The target was a bacterial protein containing a LysR-type helix-turn-helix domain, a fold associated with DNA binding. Its sequence was: MDIDIRIMLRDQDGESFMGIGLMWLLAGIDKHRSISRAAREMDLSYPKALRMIKNVESGLGHAVVVRRKGGSEHGGAELTAFGQDFLRRYDRMQQRIKRFAVDAFKKAFAKPLADSDSD

The site was a mostly helical surface, approached by a nanobody (VHH) with the starting sequence: QVQLVESGGGLVQAGGSLKVSCAASGRTDNIPHAAWFRQAPGKEREFVSGITYFGTAEYADSVKGRFTISRDNTKNTVSLQMDSLKPEDTAVYYCAASTSLDTTLENPRDYDYWGQGTQVTVSS

Folding the sequences together gives this model.
């Protein structure tokens, strides 16, 4: 028996805007400097990737991804400083929560659940 | 498929330092977690250190303050700097990689790929 934990952030309307799929997408953008390449790695359409980014930015109230503008570079994207800071905090929080939950699970089920009268 | 190759093991005197490295090859696009585990003769494989894609690092209590994990996502490498080595650090050190962001760093069952290991021996 083991524990599995899903962590999501919700907006004021109760809609999830941050979870595992978006972490993958943002990691891919950080790696490739390209939304389209990051989306392709995940078998996501480009429009769906843009919606996921828009949803997290709406939920946080700040840009997480900046698209490069101007003459000499084409179609690039990168994480904003805000986006990088948010992801590091979210990642650290997630790891701490999961570590705590595993410890709590081990303590709660240290004794077998057999039909023992030891209760 | 991801292939992991460790390097940098060897023999060192107690109090010395070593750096072990892990190079990933093949399809390395999505390696959210990387870790080092070790196994001494007659013992279970144990967690040493892990690191997420975004740089969150965890350490076993026995190595905290002495070991430092780092990763280079551009080169798909993970390194473990081991300082103030003790004879009880003697083990085969294994690099591991996960394909899921939804896991902890400490659980060996959460890692999909494993290297062949590199021997670290710390003499008295």
């Amino acid at each position: 028996m083991d524990i599995d934990i899903r962590i999501m952030l919700r907006d004021q309307d109760g809609e999830s805007f941050m979870g595992i799929g978006l972490m993958w997408l943002l990691a891919g953008i950080d790696k490739h400097r390209s939304i389209s390449r990051a989306a392709r790695e995940m078998d996501l359409s480009y429009p769906k990737a843009l919606r996921m980014i828009k949803n997290v930015e709406s939920g946080l109230g700040h840009a997480v991804v900046v698209r490069r503008k101007g003459g000499s570079e084409h179609g690039g994207a990168e994480l904003t400083a805000f986006g990088q800071d948010f992801l590091r905090r979210y990642d650290r929080m997630q790891q701490r929560i999961k570590r705590f939950a595993v410890d709590a699970f081990k303590k709660a089920f240290a004794k077998p659940l057999a039909d023992s009268d030891s209760d | 498929q991801v292939q992991l190759v460790e390097s940098g093991g060897g023999l060192v005197q107690a109090g010395g330092s070593l750096k072990v490295s892990c190079a990933a090859s093949g399809r390395t696009d999505n390696i959210p977690h990387a870790a080092w585990f070790r196994q001494a003769p007659g013992k279970e494989r144990e967690f040493v250190s892990g690191i997420t894609y975004f740089g969150t690092a965890e350490y076993a209590d026995s190595v905290k303050g002495r070991f430092t994990i780092s990763r280079d996502n551009t080169k798909n490498t993970v390194s473990l700097q081991m300082d103030s080595l003790k004879p009880e650090d003697t083990a085969v050190y294994y690099c591991a990689a996960s394909t899921s962001l939804d896991t902890t760093l400490e659980n060996p069952r959460d890692y999909d790929y494993w290297g062949q290991g590199t021997q670290v021996t710390v003499s008295s």

Residues are numbered sequentially along each chain, without an antibody numbering scheme. On the target, nonpolar Ile20, Met23, Trp24, Ala27 and Leu87 lay among charged residues, including Asp30, Lys31, Glu41, Asp91, Lys98 and Arg99. All structures and outcomes described here came from a structural model and are plausible but untested predictions. Each trial altered the best design so far, the incumbent, and was compared with it. Substitutions always refer to the binder.

Trial 1, Ser100Phe+Glu106Gln in CDR3, was expected to give a weaker binder. Phe100 rested on target Trp24, which serine had only grazed, and Gln106 kept the glutamate's contact with target Arg99. However, binder Asn30 and Pro32 lost their hold on Trp24, and binder Thr104 left target Lys98. The new ring may have displaced existing contacts, although neither substitution was tested alone.

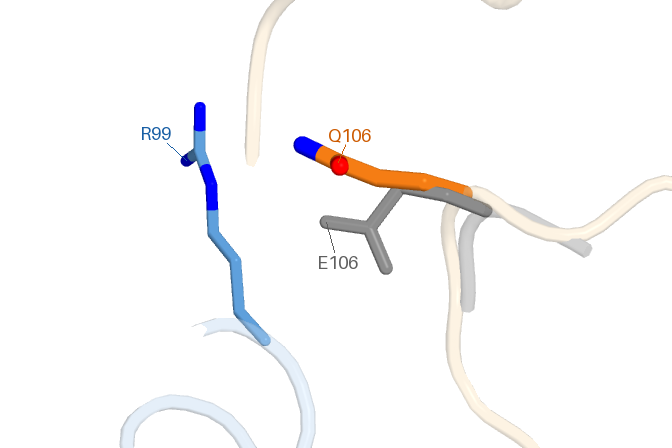
Glu106Gln beside target Arg99, with the old side chain in gray, the new one in orange and target residues in blue. Here and below, any dashes link polar atoms that lie close in one sampled model; a bond that most other predictions lack is treated as absent in the text.

In trial 2, Phe54His in CDR2 sharply lowered computed binding. The phenylalanine had lain against target Met23, Ala27, Leu87 and Asp91, whereas the histidine variant could not be placed reliably. A smaller, more polar ring was probably a poor match for this largely nonpolar patch.

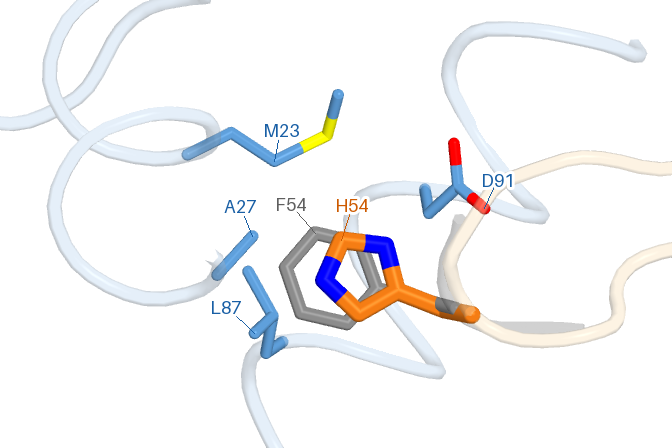
Phe54His with target Met23, Ala27, Leu87 and Asp91.

Tyr53Thr+Leu105Asn, in trial 3, was predicted to be harmful. Tyr53 in CDR2 had hydrogen-bonded to target Asp30 and to the backbone of Ala27 and Lys31, but the shorter threonine merely brushed Ala27. Position 105 in CDR3 stayed at the fringe of target Gln95, while its neighbors lost contacts. The missing tyrosine bonds offered the most direct, though unisolated, explanation.

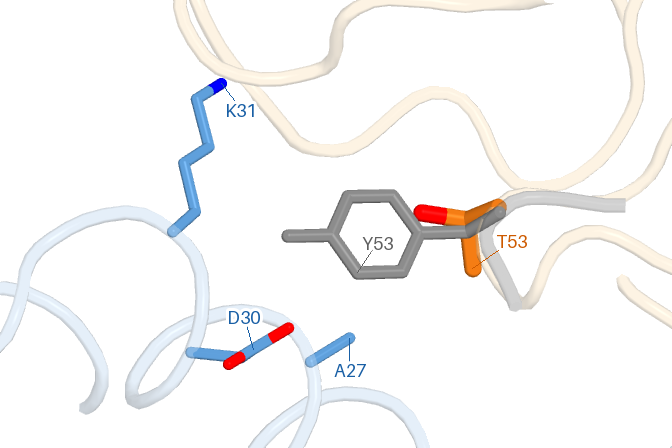
Tyr53Thr with target Ala27, Asp30 and Lys31.

Trial 4 introduced Leu101Tyr+Thr104Val in CDR3, which was expected to enhance affinity and became the incumbent. Tyr101 retained the leucine's contacts with target Ile20 and Trp24 and reached Ala27, giving up Met23 and a backbone hydrogen bond to Gln94. Val104 only skimmed target Lys98, where threonine had sat closely, and binder Thr56 gained a bond to the backbone of target Arg92. The broad ring may have covered the nonpolar surface better, but the gain belonged to the pair.

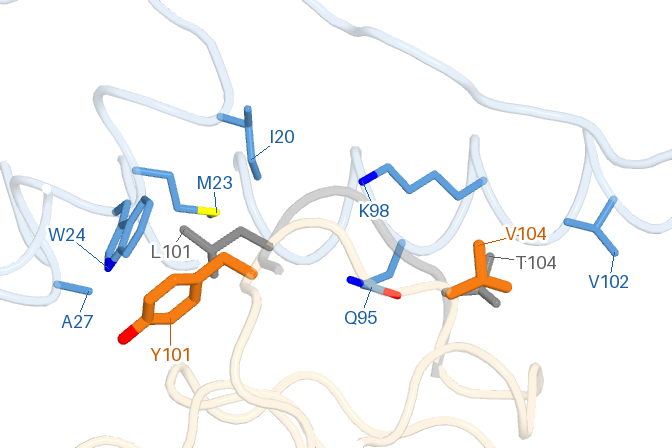
Leu101Tyr+Thr104Val with target Ile20, Met23, Trp24, Ala27, Gln95, Lys98 and Val102.

With Tyr101Glu+Glu106Asn, in trial 5, the nanobody was much less likely to bind, by the model. Of the tyrosine's partners, Glu101 kept only target Trp24. Asn106 made no lasting contact, whereas glutamate had formed a salt bridge with target Arg99. Placing a carboxylate against nonpolar residues was probably costly, and the lost bridge may have contributed.

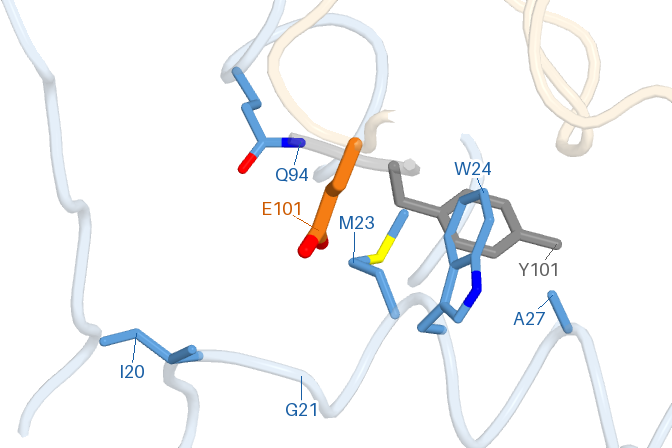
Tyr101Glu with target Ile20, Gly21, Met23, Trp24, Ala27 and Gln94.

Trial 6, Thr52His+Leu105Gln, was expected to reduce affinity greatly. Thr52 in CDR2 had hydrogen-bonded to target Asp91 and nestled against Gln95, which binder Leu105 also contacted. No dependable arrangement of the complex emerged, so crowding by the larger histidine remained only a possibility.

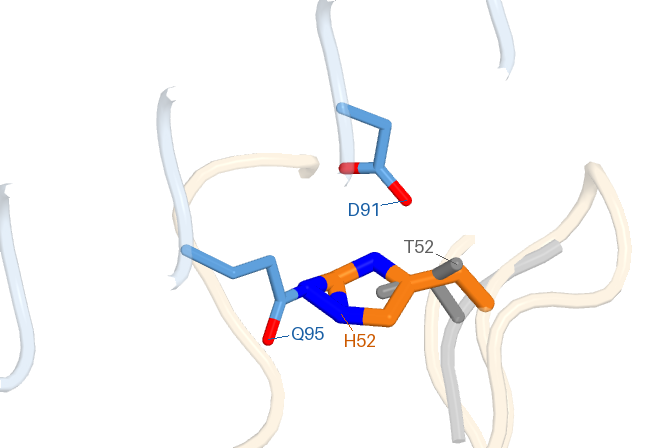
Thr52His with target Asp91 and Gln95.

Computed binding fell steeply in trial 7, which combined Thr52Leu+Tyr101Ile. The model again failed to settle on a binding geometry. Leucine lacked the hydroxyl that had bonded to target Asp91, and isoleucine lacked the flat ring that had covered target Ile20, Trp24 and Ala27. Either loss could have been responsible.

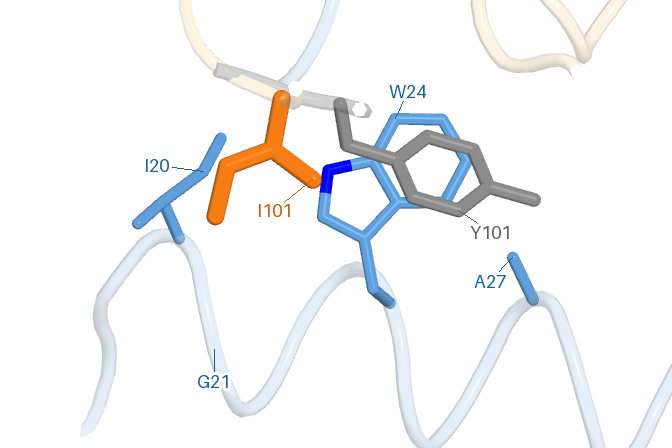
Tyr101Ile with target Ile20, Gly21, Trp24 and Ala27.

Phe54Leu, tested alone in trial 8, was expected to make a weaker binder. Leucine still met target Leu87 and Asp91 but fell short of Met23 and Ala27. Elsewhere, binder Tyr53 lost its hydrogen bond to target Asp30, and binder Glu106 its bridge to target Arg99. Together with the histidine result, this suggested that position 54 needed both nonpolar character and reach.

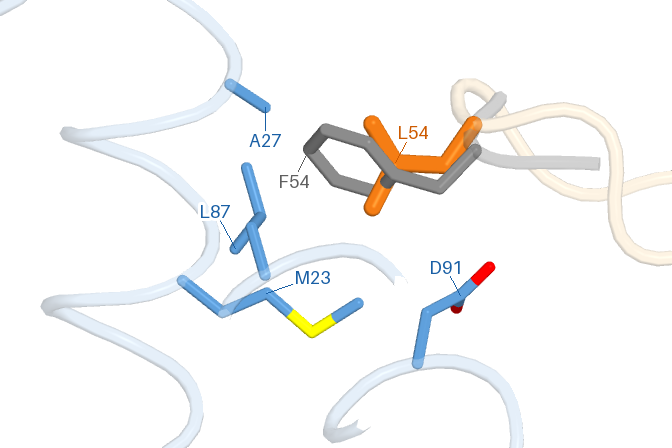
Phe54Leu with target Met23, Ala27, Leu87 and Asp91.

In trial 9, Glu106Leu was predicted to be harmless, leaving computed binding about the same, and the incumbent was retained. The salt bridge to target Arg99 gave way to nonpolar contact with the same residue. An arginine's hydrocarbon stem can accommodate leucine, so the bridge appeared replaceable in this setting.

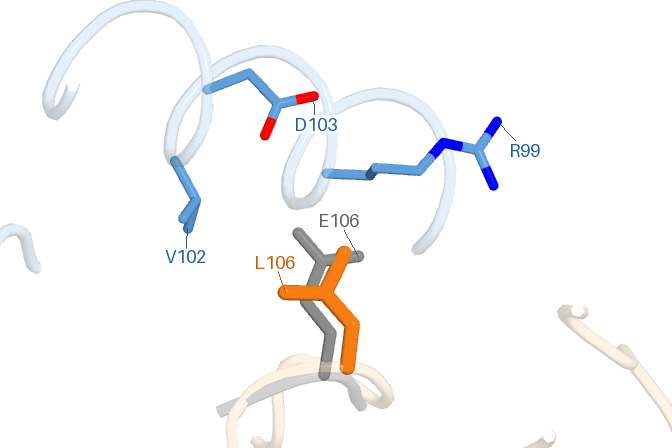
Glu106Leu with target Arg99, Val102 and Asp103.

Trial 10, Asp29Ser+Tyr101Leu, made binding less likely, by the model. In CDR1, Asp29 had bonded through its backbone to target Lys31 but sat near the like-charged target Glu41, to which serine instead formed a hydrogen bond. The restored Leu101 hardly reached target Trp24. Losing the aromatic contacts probably outweighed any relief of repulsion.

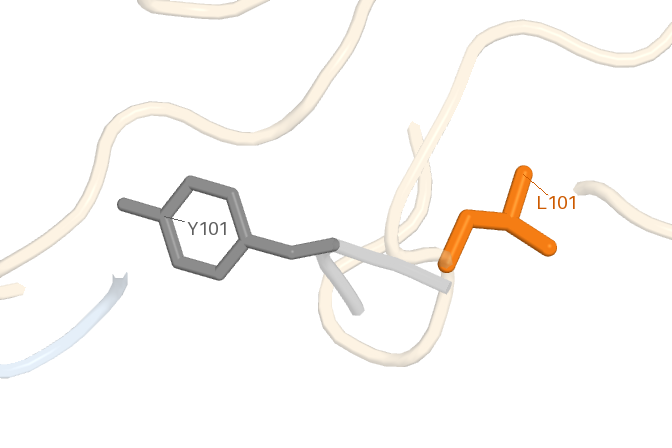
Tyr101Leu, with the old binder superimposed on the new pose and no target residue near enough to draw.

Asn30Gly+Asn107Leu, in trial 11, was expected to yield a stronger binder and was carried forward. Asn30 in CDR1 had only loosely touched target Trp24, Lys31 and Glu41, and glycine stayed marginally near Lys31. In CDR3, Leu107 settled against target Val102, where asparagine had found no regular partner. Binder Tyr53 also closed on target Lys31, although binder Tyr101 left target Ile20. The new nonpolar contact, greater CDR1 flexibility or both could have helped.

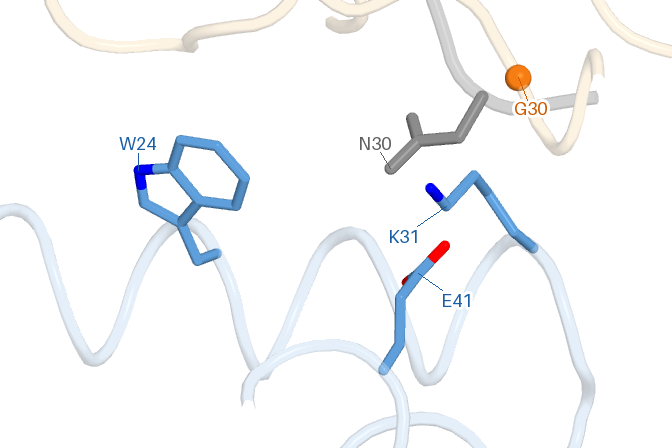
Asn30Gly with target Trp24, Lys31 and Glu41.

Trial 12 repeated Phe54Leu on the new incumbent, and computed binding went down. Leucine again kept target Leu87 and Asp91 without reaching Met23 or Ala27, and binder Tyr53 drew away from target Asp30. The predicted preference for phenylalanine thus held in both backgrounds.

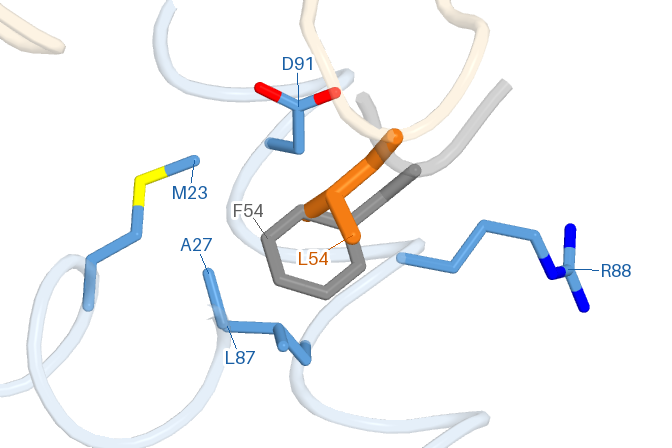
Phe54Leu with target Met23, Ala27, Leu87, Arg88 and Asp91.

Pro32Tyr in CDR1, in trial 13, was predicted to be helpful and became the incumbent. Proline by then had no stable target contact, whereas tyrosine lay across target Trp24, Ala27, Gly28 and Lys31 and hydrogen-bonded to Glu41. Binder Asp29 traded its backbone bond to target Lys31 for a salt bridge with Arg37, and binder Ile31 took up a backbone bond to Lys31. Binder Phe54 left target Asp91 and gained a backbone bond to Arg88. The ring apparently filled unused space while its hydroxyl found an acidic partner.

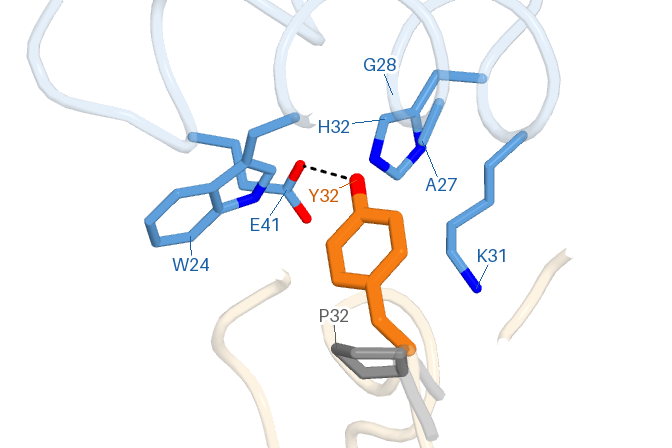
Pro32Tyr with target Trp24, Ala27, Gly28, Lys31, His32 and Glu41.

Trial 14, Tyr59Val+Thr103Asp, was expected to give a much weaker binder. The backbone hydrogen bond from position 59 in CDR2 to target Arg99 disappeared. Thr103 in CDR3 had lightly touched target Gln95 and Lys98, but aspartate ended up near target Asp4, a likely repulsion. Binder Tyr32 moved from target Trp24, Ala27 and Gly28 to Met23 and Asp91, suggesting that the whole nanobody had shifted.

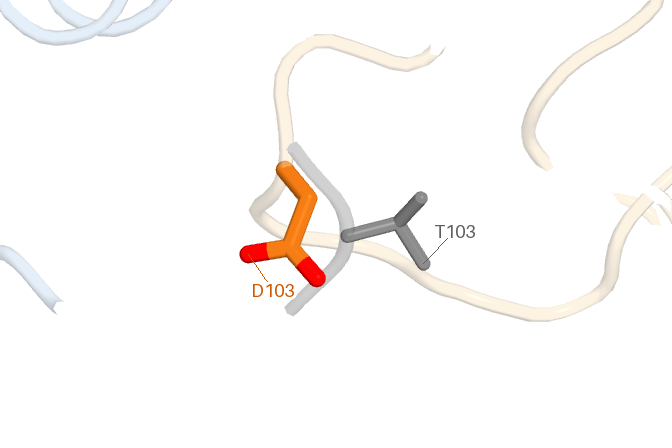
Thr103Asp, with no target residue near enough to draw.

In trial 15, Ile31Tyr in CDR1 was predicted to be very harmful. Isoleucine had contributed a backbone bond to target Lys31, while tyrosine pressed against target Trp24, Ala27 and Lys31. Binder Tyr32 already served that surface, so another ring may have crowded it. Consistent with a disturbed fit, binder Ser100 lost target Trp24 and binder Phe54 lost target Arg88.

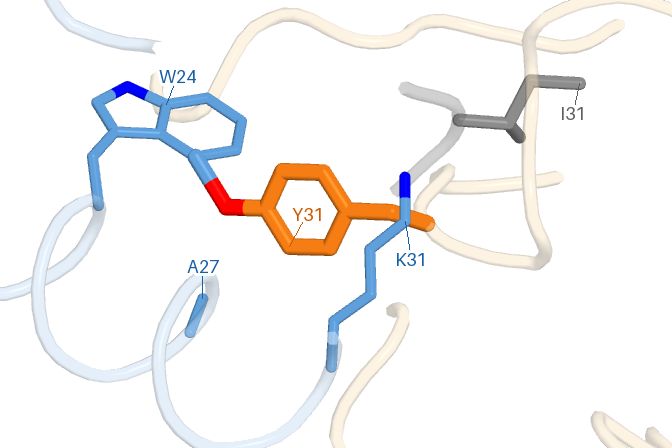
Ile31Tyr with target Trp24, Ala27 and Lys31.

Tyr32Asp, in trial 16, was expected to reduce affinity markedly. Aspartate formed a salt bridge with target Lys31 but surrendered the ring's broad coverage and its hydrogen bond to Glu41. Binder Asp29 also returned to the vicinity of that glutamate. An exposed ion pair seemed unable to compensate for the lost aromatic surface.

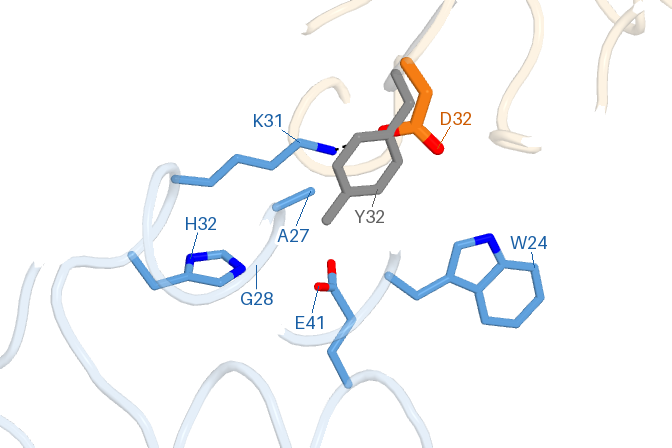
Tyr32Asp with target Trp24, Ala27, Gly28, Lys31, His32 and Glu41.

Trial 17 combined Phe54Trp+Tyr101Phe, and computed binding dropped substantially. Tryptophan added target Asp30 and Asp91 but lost Met23 and the backbone bond to Arg88. Phe101 kept the nonpolar contacts and reached target Ile20, yet could not make the hydrogen bond that Tyr101 now formed with Asp91. Binder Tyr32 and Tyr53 also lost interactions. Excess bulk and the missing hydroxyl were both plausible causes.

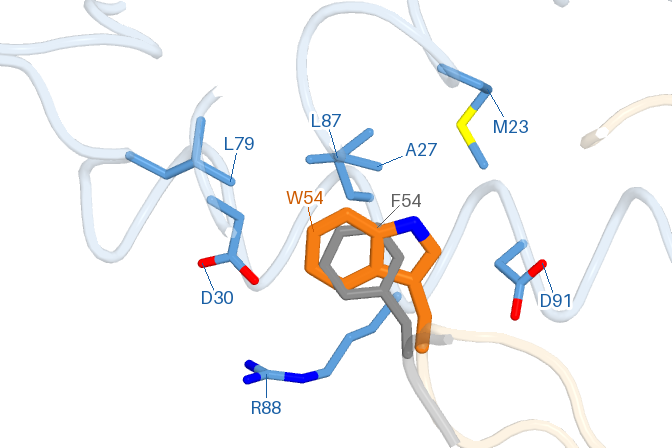
Phe54Trp with target Met23, Ala27, Asp30, Leu79, Leu87, Arg88 and Asp91.

Phe54Leu+Tyr101Leu, in trial 18, left the nanobody far less likely to bind, by the model. Leu54 met only target Leu87 and Asp91, while Leu101 kept target Met23 and Trp24 but lost Ala27 and the bond to Asp91. Binder Tyr32 also left target Ala27, and binder Asp29 lost its bridge to target Arg37. The smaller side chains probably left the center of the interface underfilled.

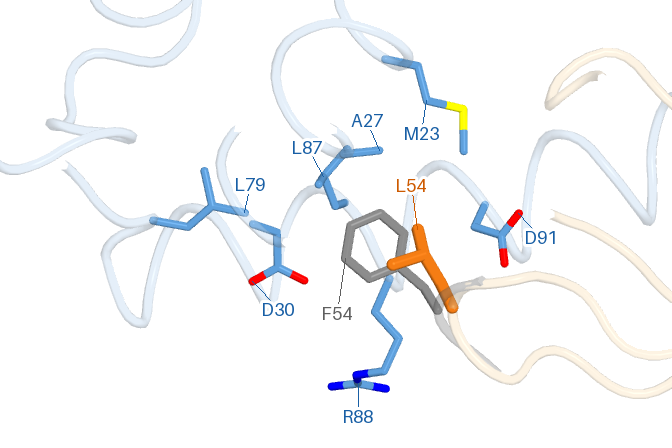
Phe54Leu with target Met23, Ala27, Asp30, Leu79, Leu87, Arg88 and Asp91.

The best design overall was that of trial 13, carrying Asn30Gly+Pro32Tyr+Leu101Tyr+Thr104Val+Asn107Leu. It was expected to be a much stronger binder than the starting nanobody, and its interface was modelled with confidence. Its sequence was: QVQLVESGGGLVQAGGSLKVSCAASGRTDGIYHAAWFRQAPGKEREFVSGITYFGTAEYADSVKGRFTISRDNTKNTVSLQMDSLKPEDTAVYYCAASTSYDTVLELPRDYDYWGQGTQVTVSS

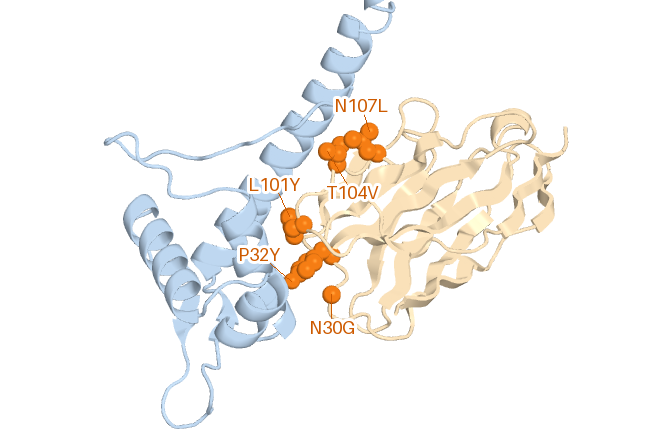
The whole final complex, with the target in pale blue, the binder in pale orange and side chains differing from the start as orange spheres.

The predictions favored aromatic side chains from all three CDRs converging around target Met23, Trp24 and Ala27. Binder position 32 suited a tyrosine that also bonded to target Glu41, and position 54 a phenylalanine spanning target Met23 to Leu87. Tyrosines at 53 and 101, supported only by paired substitutions, combined nonpolar contact with hydrogen bonds to target Asp30 and Asp91, respectively. Small hydroxyl-bearing threonines at binder positions 52 and 56 also engaged Asp91. Around the edge, binder Asp29, Glu58 and Asp102 paired with target Arg37, Arg99 and Lys98, respectively, while binder position 106 accepted either glutamate or leucine.

The predictions disfavored shrinking the central rings or replacing them with acidic residues, and they disfavored an extra ring at binder position 31. Designs with larger residues at 52, tryptophan at 54, phenylalanine at 100 or aspartate at 103 also fared poorly in the model, although each carried a second substitution that may have shared the responsibility.